# Swaps in a helical minibinder against an RxLR effector protein

The binder covered a mostly helical surface of its target, an RxLR effector protein from the Patescibacteria group. Tyrosines, a tryptophan and other hydrophobic side chains lay there alongside several charged residues.

Target sequence: MKLGDFARKHKTLFWSTNAYDQLDERAVVEAVLNYGDWETVKELFSIIGIKRTAEVFREWTRPELSRTNYYPKITHYFRLYFDRYAH

Starting binder, 94 residues: MSLMEELLMLAEQAEELIEQMKALMIPSTSEEAKRKFRFWILMLSDTVDTIKRAAEEEDDENAAAKRRLLNFIRGFLREKIEEIRAEIERVRAQ

The two are predicted to dock like this:
């Protein structure tokens, strides 16, 4: 399954666009990890792999991110998860 | 059953599993199983604390984000409880 097809299937996570085939991997990972349920997160892992998802996540969570209204506990959970399962 | 009621039930199950894993942290348990249990004890303890804090908080301008996190935790915790139960039974059968 291509990322565009995945984004189309989960279009409620991508409310700011209808151009699903133009979404890059970073945009998809950010939306899924920020707003997806656990089943949707597992589906993403099956498409691009847990190692690649972790790489994108780690880049996304660098201190330069300015989003202050984000619920920070989700970032904490994914940090623990990827440290254990995605060396 | 409400989301919070379900989460509090899952938190209780997680607490039981934490104690069962602690009881298996003995010399006869393999090092591989002990590494899994140490990590799971840490992760479940943090998750239980998160649920209990959410139950005490008033919902306000962050209610939608809180609900999304709690829905994520429900799916995640259901899966981890089953995974941990299976490993505990495997270790006990050794």
């Amino acid at each position: 399954m291509k990322l565009g097809d995945f984004a189309r299937k989960h279009k409620t996570l991508f409310w700011s666009t209808n151009a699903y085939d133009q979404l890059d991997e970073r945009a998809v990972v950010e939306a899924v990890l920020n707003y997806g349920d656990w089943e949707t997160v597992k589906e993403l892992f099956s498409i691009i792999g847990i190692k690649r998802t972790a790489e994108v996540f780690r880049e996304w969570t660098r201190p330069e991110l300015s989003r202050t209204n984000y619920y920070p506990k989700i970032t904490h959970y994914f940090r623990l998860y990827f440290d254990r399962y995605a060396h | 059953m409400s989301l919070m009621e379900e989460l509090l039930m899952l938190a209780e199950q997680a607490e039981e599993l934490i104690e069962q894993m602690k009881a298996l942290m003995i010399p006869s348990t393999s090092e591989e199983a002990k590494r899994k249990f140490r990590f799971w004890i840490l992760m479940l303890s943090d998750t239980v604390d998160t649920i209990k804090r959410a139950a005490e908080e008033e919902d306000d301008e962050n209610a939608a984000a809180k609900r999304r996190l709690l829905n994520f935790i429900r799916g995640f915790l259901r899966e981890k409880i089953e995974e941990i139960r299976a490993e505990i039974e495997r270790v006990r059968a050794q």

At the start, binder helix 2 ran along target K73, H76, Y77, L80, R84 and Y85. Binder helix 3 shared target K73 and Y77 and also reached Y35, W38, K42, Y71, I74, F78 and Y81.

All structures were predicted, and each outcome came from comparing computed interfaces, with nothing measured. Every candidate was built on the best design so far, called the parent, and ranked against it. Swaps always refer to the binder.

## T50D

With T50D in helix 2, the candidate ranked about level with the starting design. The threonine had rested against target K73 and hydrogen-bonded to target Y77. Aspartate did both and added a salt bridge to K73. However, binder D46 lost its own bridge to that lysine, and binder T47 let go of target Y77, so gains and losses may have cancelled. The swap was not kept.

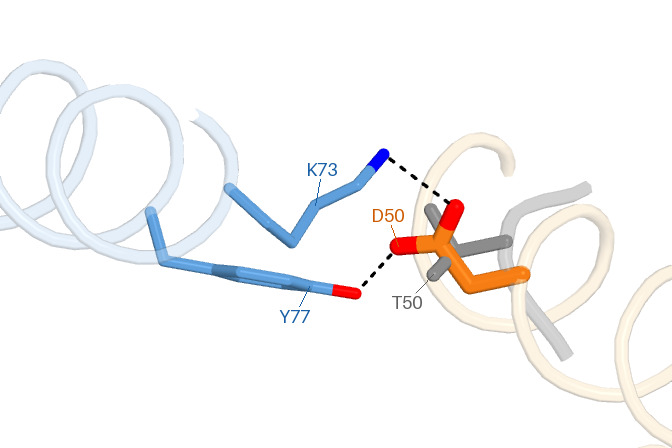
T50D beside target K73 and Y77, with the old side chain in gray, the new one in orange and target residues in blue. The close-ups each come from a single predicted structure, whose polar contacts are dashed; a bond that most other predictions lack is treated as absent in the text.

## K80L

The helix 3 swap K80L ranked better and gave a new parent. The lysine had only grazed target Y81 and Y85, and the leucine only grazed Y85, so direct contacts explained little. Elsewhere, binder R68 gained packing and a backbone hydrogen bond with target N34, and binder E79 no longer lay close to the like charge of target E39. A small shift in how the helix sat may have helped.

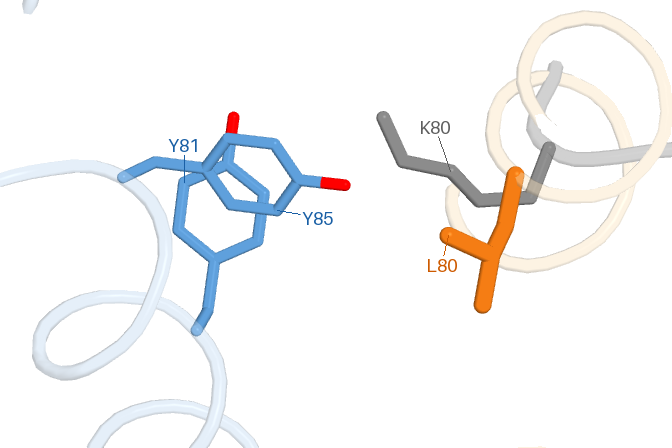
K80L with target Y81 and Y85.

## A65D and F76E

Together, A65D and F76E ranked far worse and were discarded. In the parent's helix 3, A65 had touched target Y71, while F76 had lain against target W38 and Y81. The candidate could not be placed reliably on the target. Burying a carboxylate among aromatic rings costs it favorable interactions with water, a plausible cause, although the effects of the swaps could not be separated.

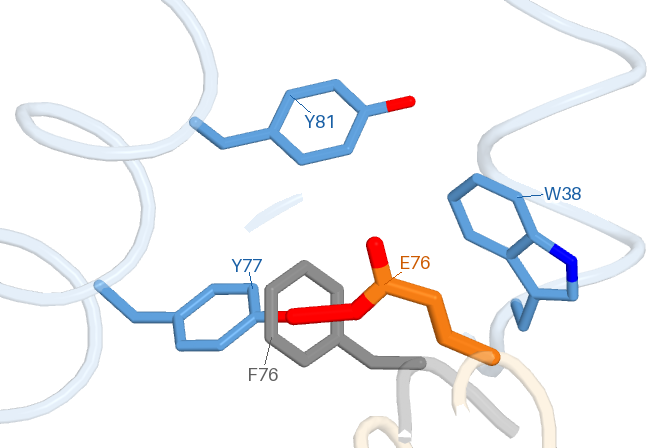
F76E with target W38, Y77 and Y81.

## I73R

I73R fell far below the parent in rank and was dropped. The isoleucine, in helix 3, had packed against target Y77, and no dependable complex was predicted with arginine. A long, charged side chain probably fitted poorly where a compact hydrocarbon had met the ring.

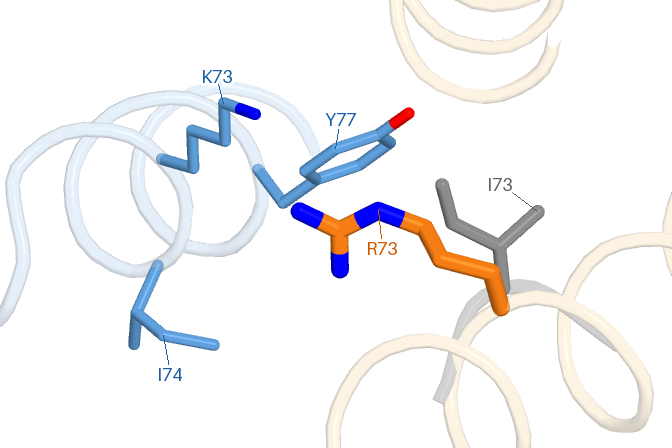
I73R with target K73, I74 and Y77.

## L69F

The ranking was essentially unchanged by L69F, and the parent stayed. At this helix 3 site, phenylalanine met target K73, I74 and Y77, just as leucine had. Binder D46 gained packing with target H76 but lost its salt bridge to target K73. Packing also lapsed between binder T50 and target K73, and between binder A65 and target Y71. The larger ring seemed to be accommodated without net benefit.

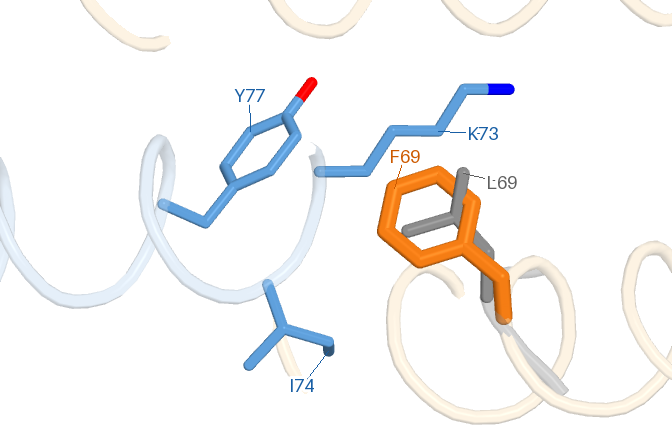
L69F with target K73, I74 and Y77.

## E83L

The E83L candidate ranked worse and was set aside. Farther along helix 3, the glutamate had both leaned on target Y85 and hydrogen-bonded to it. With leucine, the binder's placement was uncertain. A leucine side chain can cover a ring but cannot accept a hydrogen bond, which suggested that the polar link mattered.

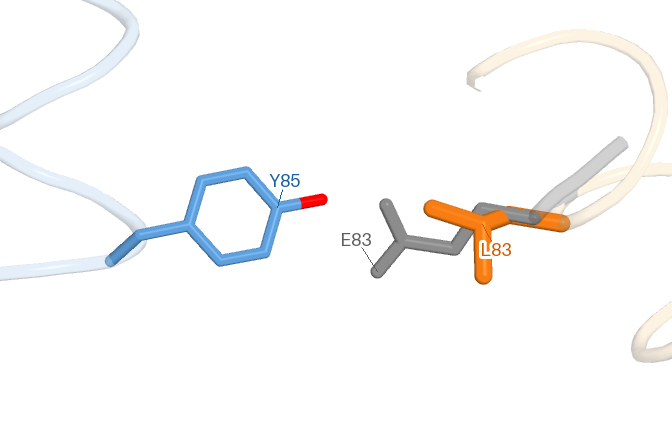
E83L with target Y85.

## F72V and E79Y

Pairing F72V with E79Y gave a far worse rank, and neither was kept. From helix 3, binder F72 had nestled against target W38, I74 and F78. Binder E79 had packed against target W38 and K42, with a hydrogen bond to the former and a salt bridge to the latter. No trustworthy arrangement emerged for the candidate. Valine probably left hydrophobic space unfilled, and tyrosine removed the charge that paired with the lysine. Either could have caused the drop.

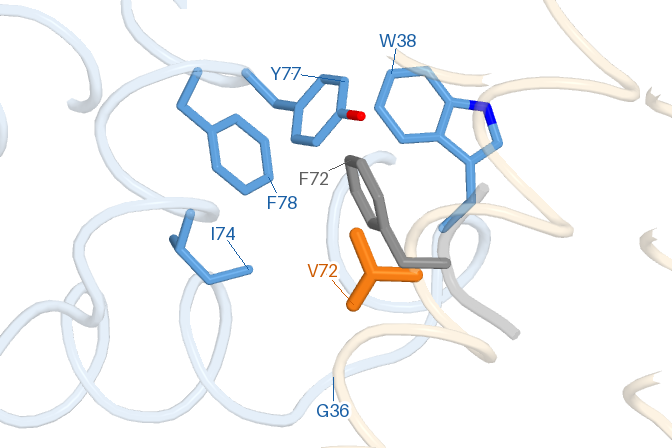
F72V with target G36, W38, I74, Y77 and F78.

## R68K and F72L

The candidate carrying R68K and F72L ranked worse, leaving the parent in place. Binder R68, in helix 3, had hydrogen-bonded to the backbone of target L33 and N34 and lain against target N34, Y35 and I74. Lysine instead touched target Y35 and G36 and bonded to the G36 backbone. Leucine at binder position 72 still met target W38 and F78 but missed I74.

The contacts of binder D46, T50 and A65 also changed as they had with L69F. Shorter reach at either swapped site might have explained the result.

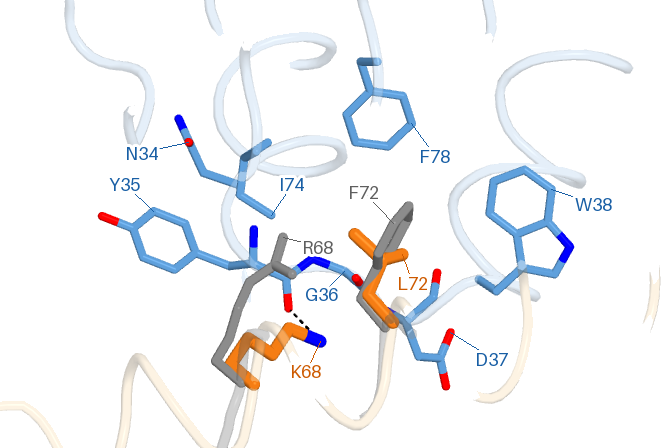
R68K and F72L with target residues including N34, Y35, G36, W38, I74 and F78.

## R68W

R68W also ranked worse than the parent and went no further. Tryptophan touched only target Y35, giving up the arginine's backbone hydrogen bonds and its packing with target N34 and I74. Binder T50, A65 and L69 lost packing with target K73, Y71 and I74, respectively. A rigid indole may have followed this part of the target less well than a flexible arginine.

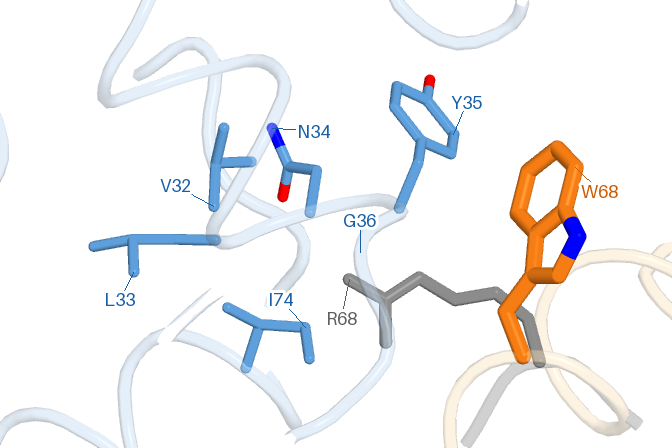
R68W with target V32, L33, N34, Y35, G36 and I74.

## F76N

A far worse ranking followed F76N, which was rejected. The phenylalanine had spanned target W38 and Y81, and with asparagine the prediction found no convincing placement. Because this swap came alone, it pointed to binder position 76 itself. A small polar amide probably could not provide the hydrophobic cover those rings favored.

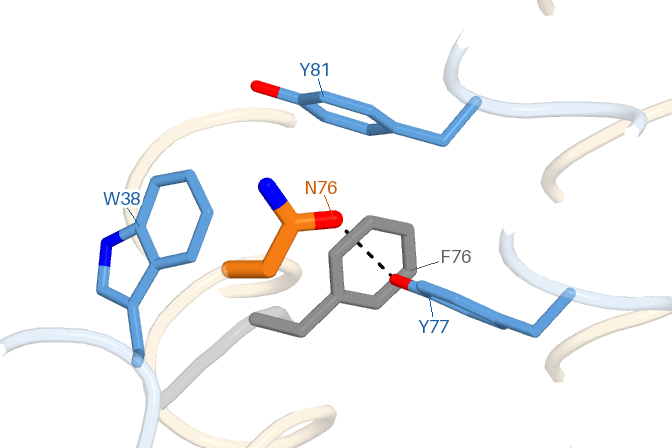
F76N with target W38, Y77 and Y81.

## L69T

L69T ranked worse and was not carried forward. The leucine had packed against target K73, I74 and Y77, but the new complex was too uncertain for its contacts to be read. Since phenylalanine had been tolerated here, threonine was likely too short or too polar. Its branching near the backbone also suits a helix less well.

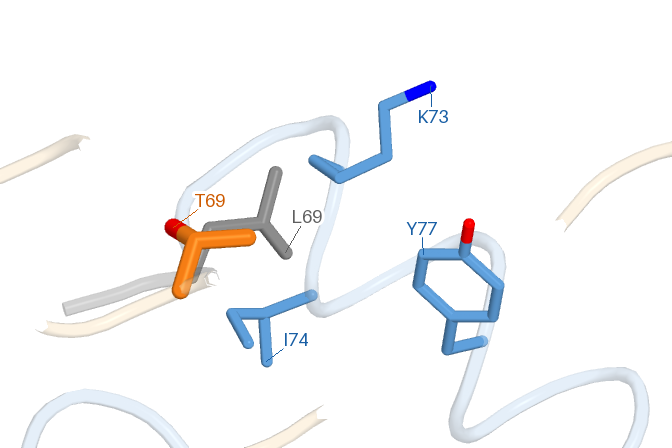
L69T with target K73, I74 and Y77.

## F76G and E79R

With F76G and E79R, the candidate ranked far worse, so the parent stood. No reliable binding geometry was predicted. Glycine removed the side chain that had covered target W38 and Y81, and it tends to loosen helices. Arginine put a positive charge where glutamate had paired with target K42. Both were plausible liabilities, and their shares were unknown.

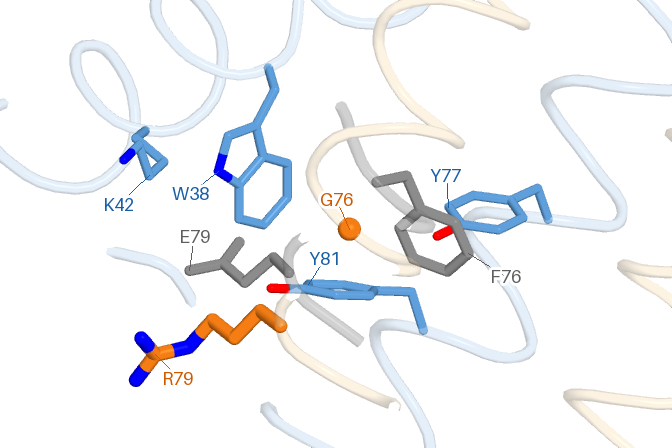
F76G and E79R with target W38, K42, Y77 and Y81.

## T50D and E79D

The combination of T50D and E79D ranked better and became the parent, retaining K80L. Binder D50 formed a salt bridge with target K73, kept the hydrogen bond to target Y77 and now also packed against that ring. Binder D79 preserved the hydrogen bond to target W38 and the bridge to target K42, although the shorter acid lost its packing with both and sat near the like charge of target E39.

Binder F72 gained contact with target Y77, while binder D46 lost its salt bridge, A65 its packing and R68 its hydrogen bond to target N34. Closer cover of Y77 may have outweighed these losses. T50D alone had made no difference on an earlier parent and E79D was never tried alone, so the credit belonged to the pair.

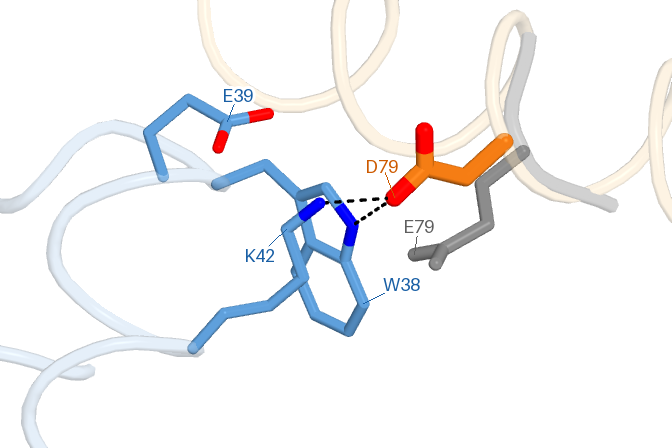
E79D with target W38, E39 and K42.

## K36A

K36A, in helix 2, ranked better and was carried forward. The lysine had held its positive charge close to target R84, whereas alanine only brushed that residue. No other contact changed, making relief of charge repulsion the likeliest explanation.

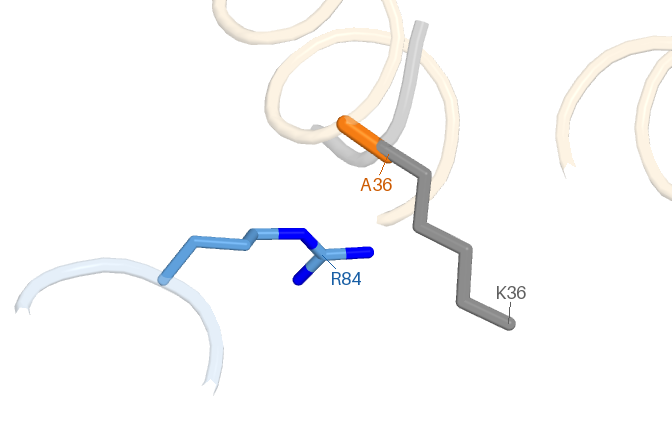
K36A with target R84.

## L69F and F76L

Swapping in L69F and F76L produced a better rank, and both entered the parent. Binder F69 met target K73 and Y77, and binder L76 met target W38 and Y81, the same partners as before. The gains appeared on helix 2: binder M43 reached target Y81, binder D46 packed against target Y77, and binder T47 made a backbone hydrogen bond to Y77.

Redistributing bulk along helix 3 may have let helix 2 settle closer. L69F had been neutral in an earlier background, but that did not isolate F76L as the cause here.

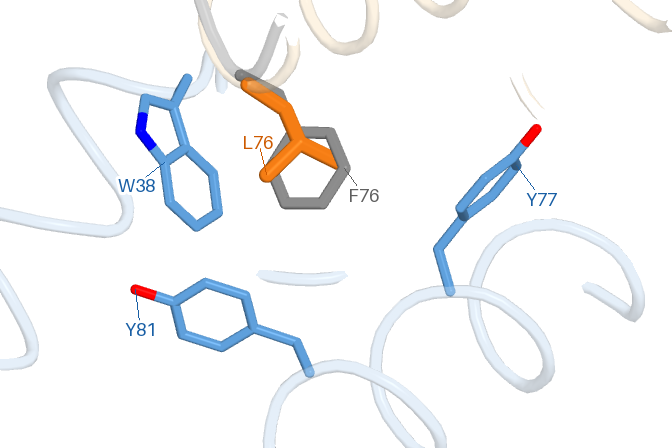
F76L with target W38, Y77 and Y81.

## T47I and I73L

T47I with I73L ranked about the same as the parent, which was retained. Both new side chains lay against target Y77, as the old ones had. The hydrogen bond from binder position 47 survived, consistent with its use of the backbone, while binder M43 lost contact with Y77. The ring appeared to accept these aliphatic replacements without favoring them.

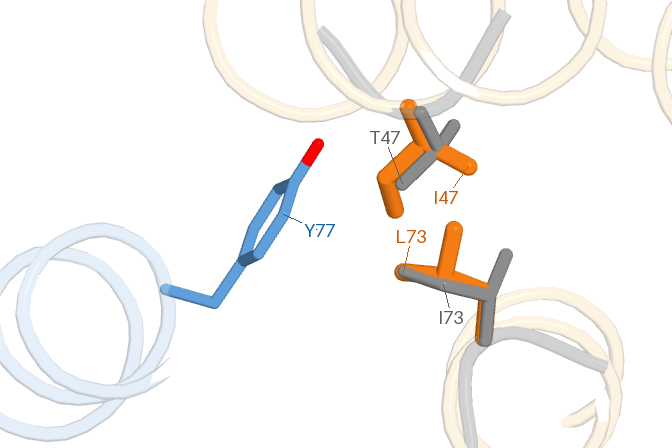
T47I and I73L with target Y77.

## The resulting design

The best design was the candidate that introduced L69F and F76L, carrying K36A, T50D, E79D and K80L from earlier parents. It ranked far better than the start, and its interface was predicted with confidence.

Final sequence: MSLMEELLMLAEQAEELIEQMKALMIPSTSEEAKRAFRFWILMLSDTVDDIKRAAEEEDDENAAAKRRFLNFIRGLLRDLIEEIRAEIERVRAQ

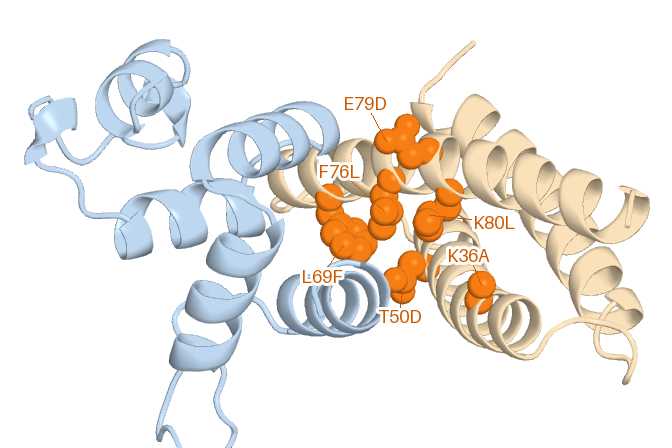
The whole final complex, with the target in pale blue, the binder in pale orange and side chains that differ from the start as orange spheres.

## What this target wants from a binder

The predictions favored a hydrophobic face on binder helix 3, with F69, F72, I73 and L76 covering target W38, I74, Y77, F78 and Y81. Leucine or phenylalanine served at binder positions 69 and 76, and isoleucine or leucine at 73. Phenylalanine remained the choice at 72, though smaller residues were tried only in paired swaps. From helix 2, binder F39, L42 and M43 extended the cover around target L80 and Y81.

Around this core, the favored design placed acids at binder position 50 for target K73 and Y77, at 79 for target W38 and K42, and at 83 for target Y85. A small neutral residue suited binder position 36, opposite target R84. Arginine was preferred at binder position 68, although it finally touched only target Y35, so its earlier backbone hydrogen bonds appeared dispensable.

The predictions argued against charged or small polar residues in the hydrophobic face, a positive charge beside target R84, tryptophan at binder position 68 and leucine at 83. Less directly, the paired swaps also argued against giving up the acid at binder position 79.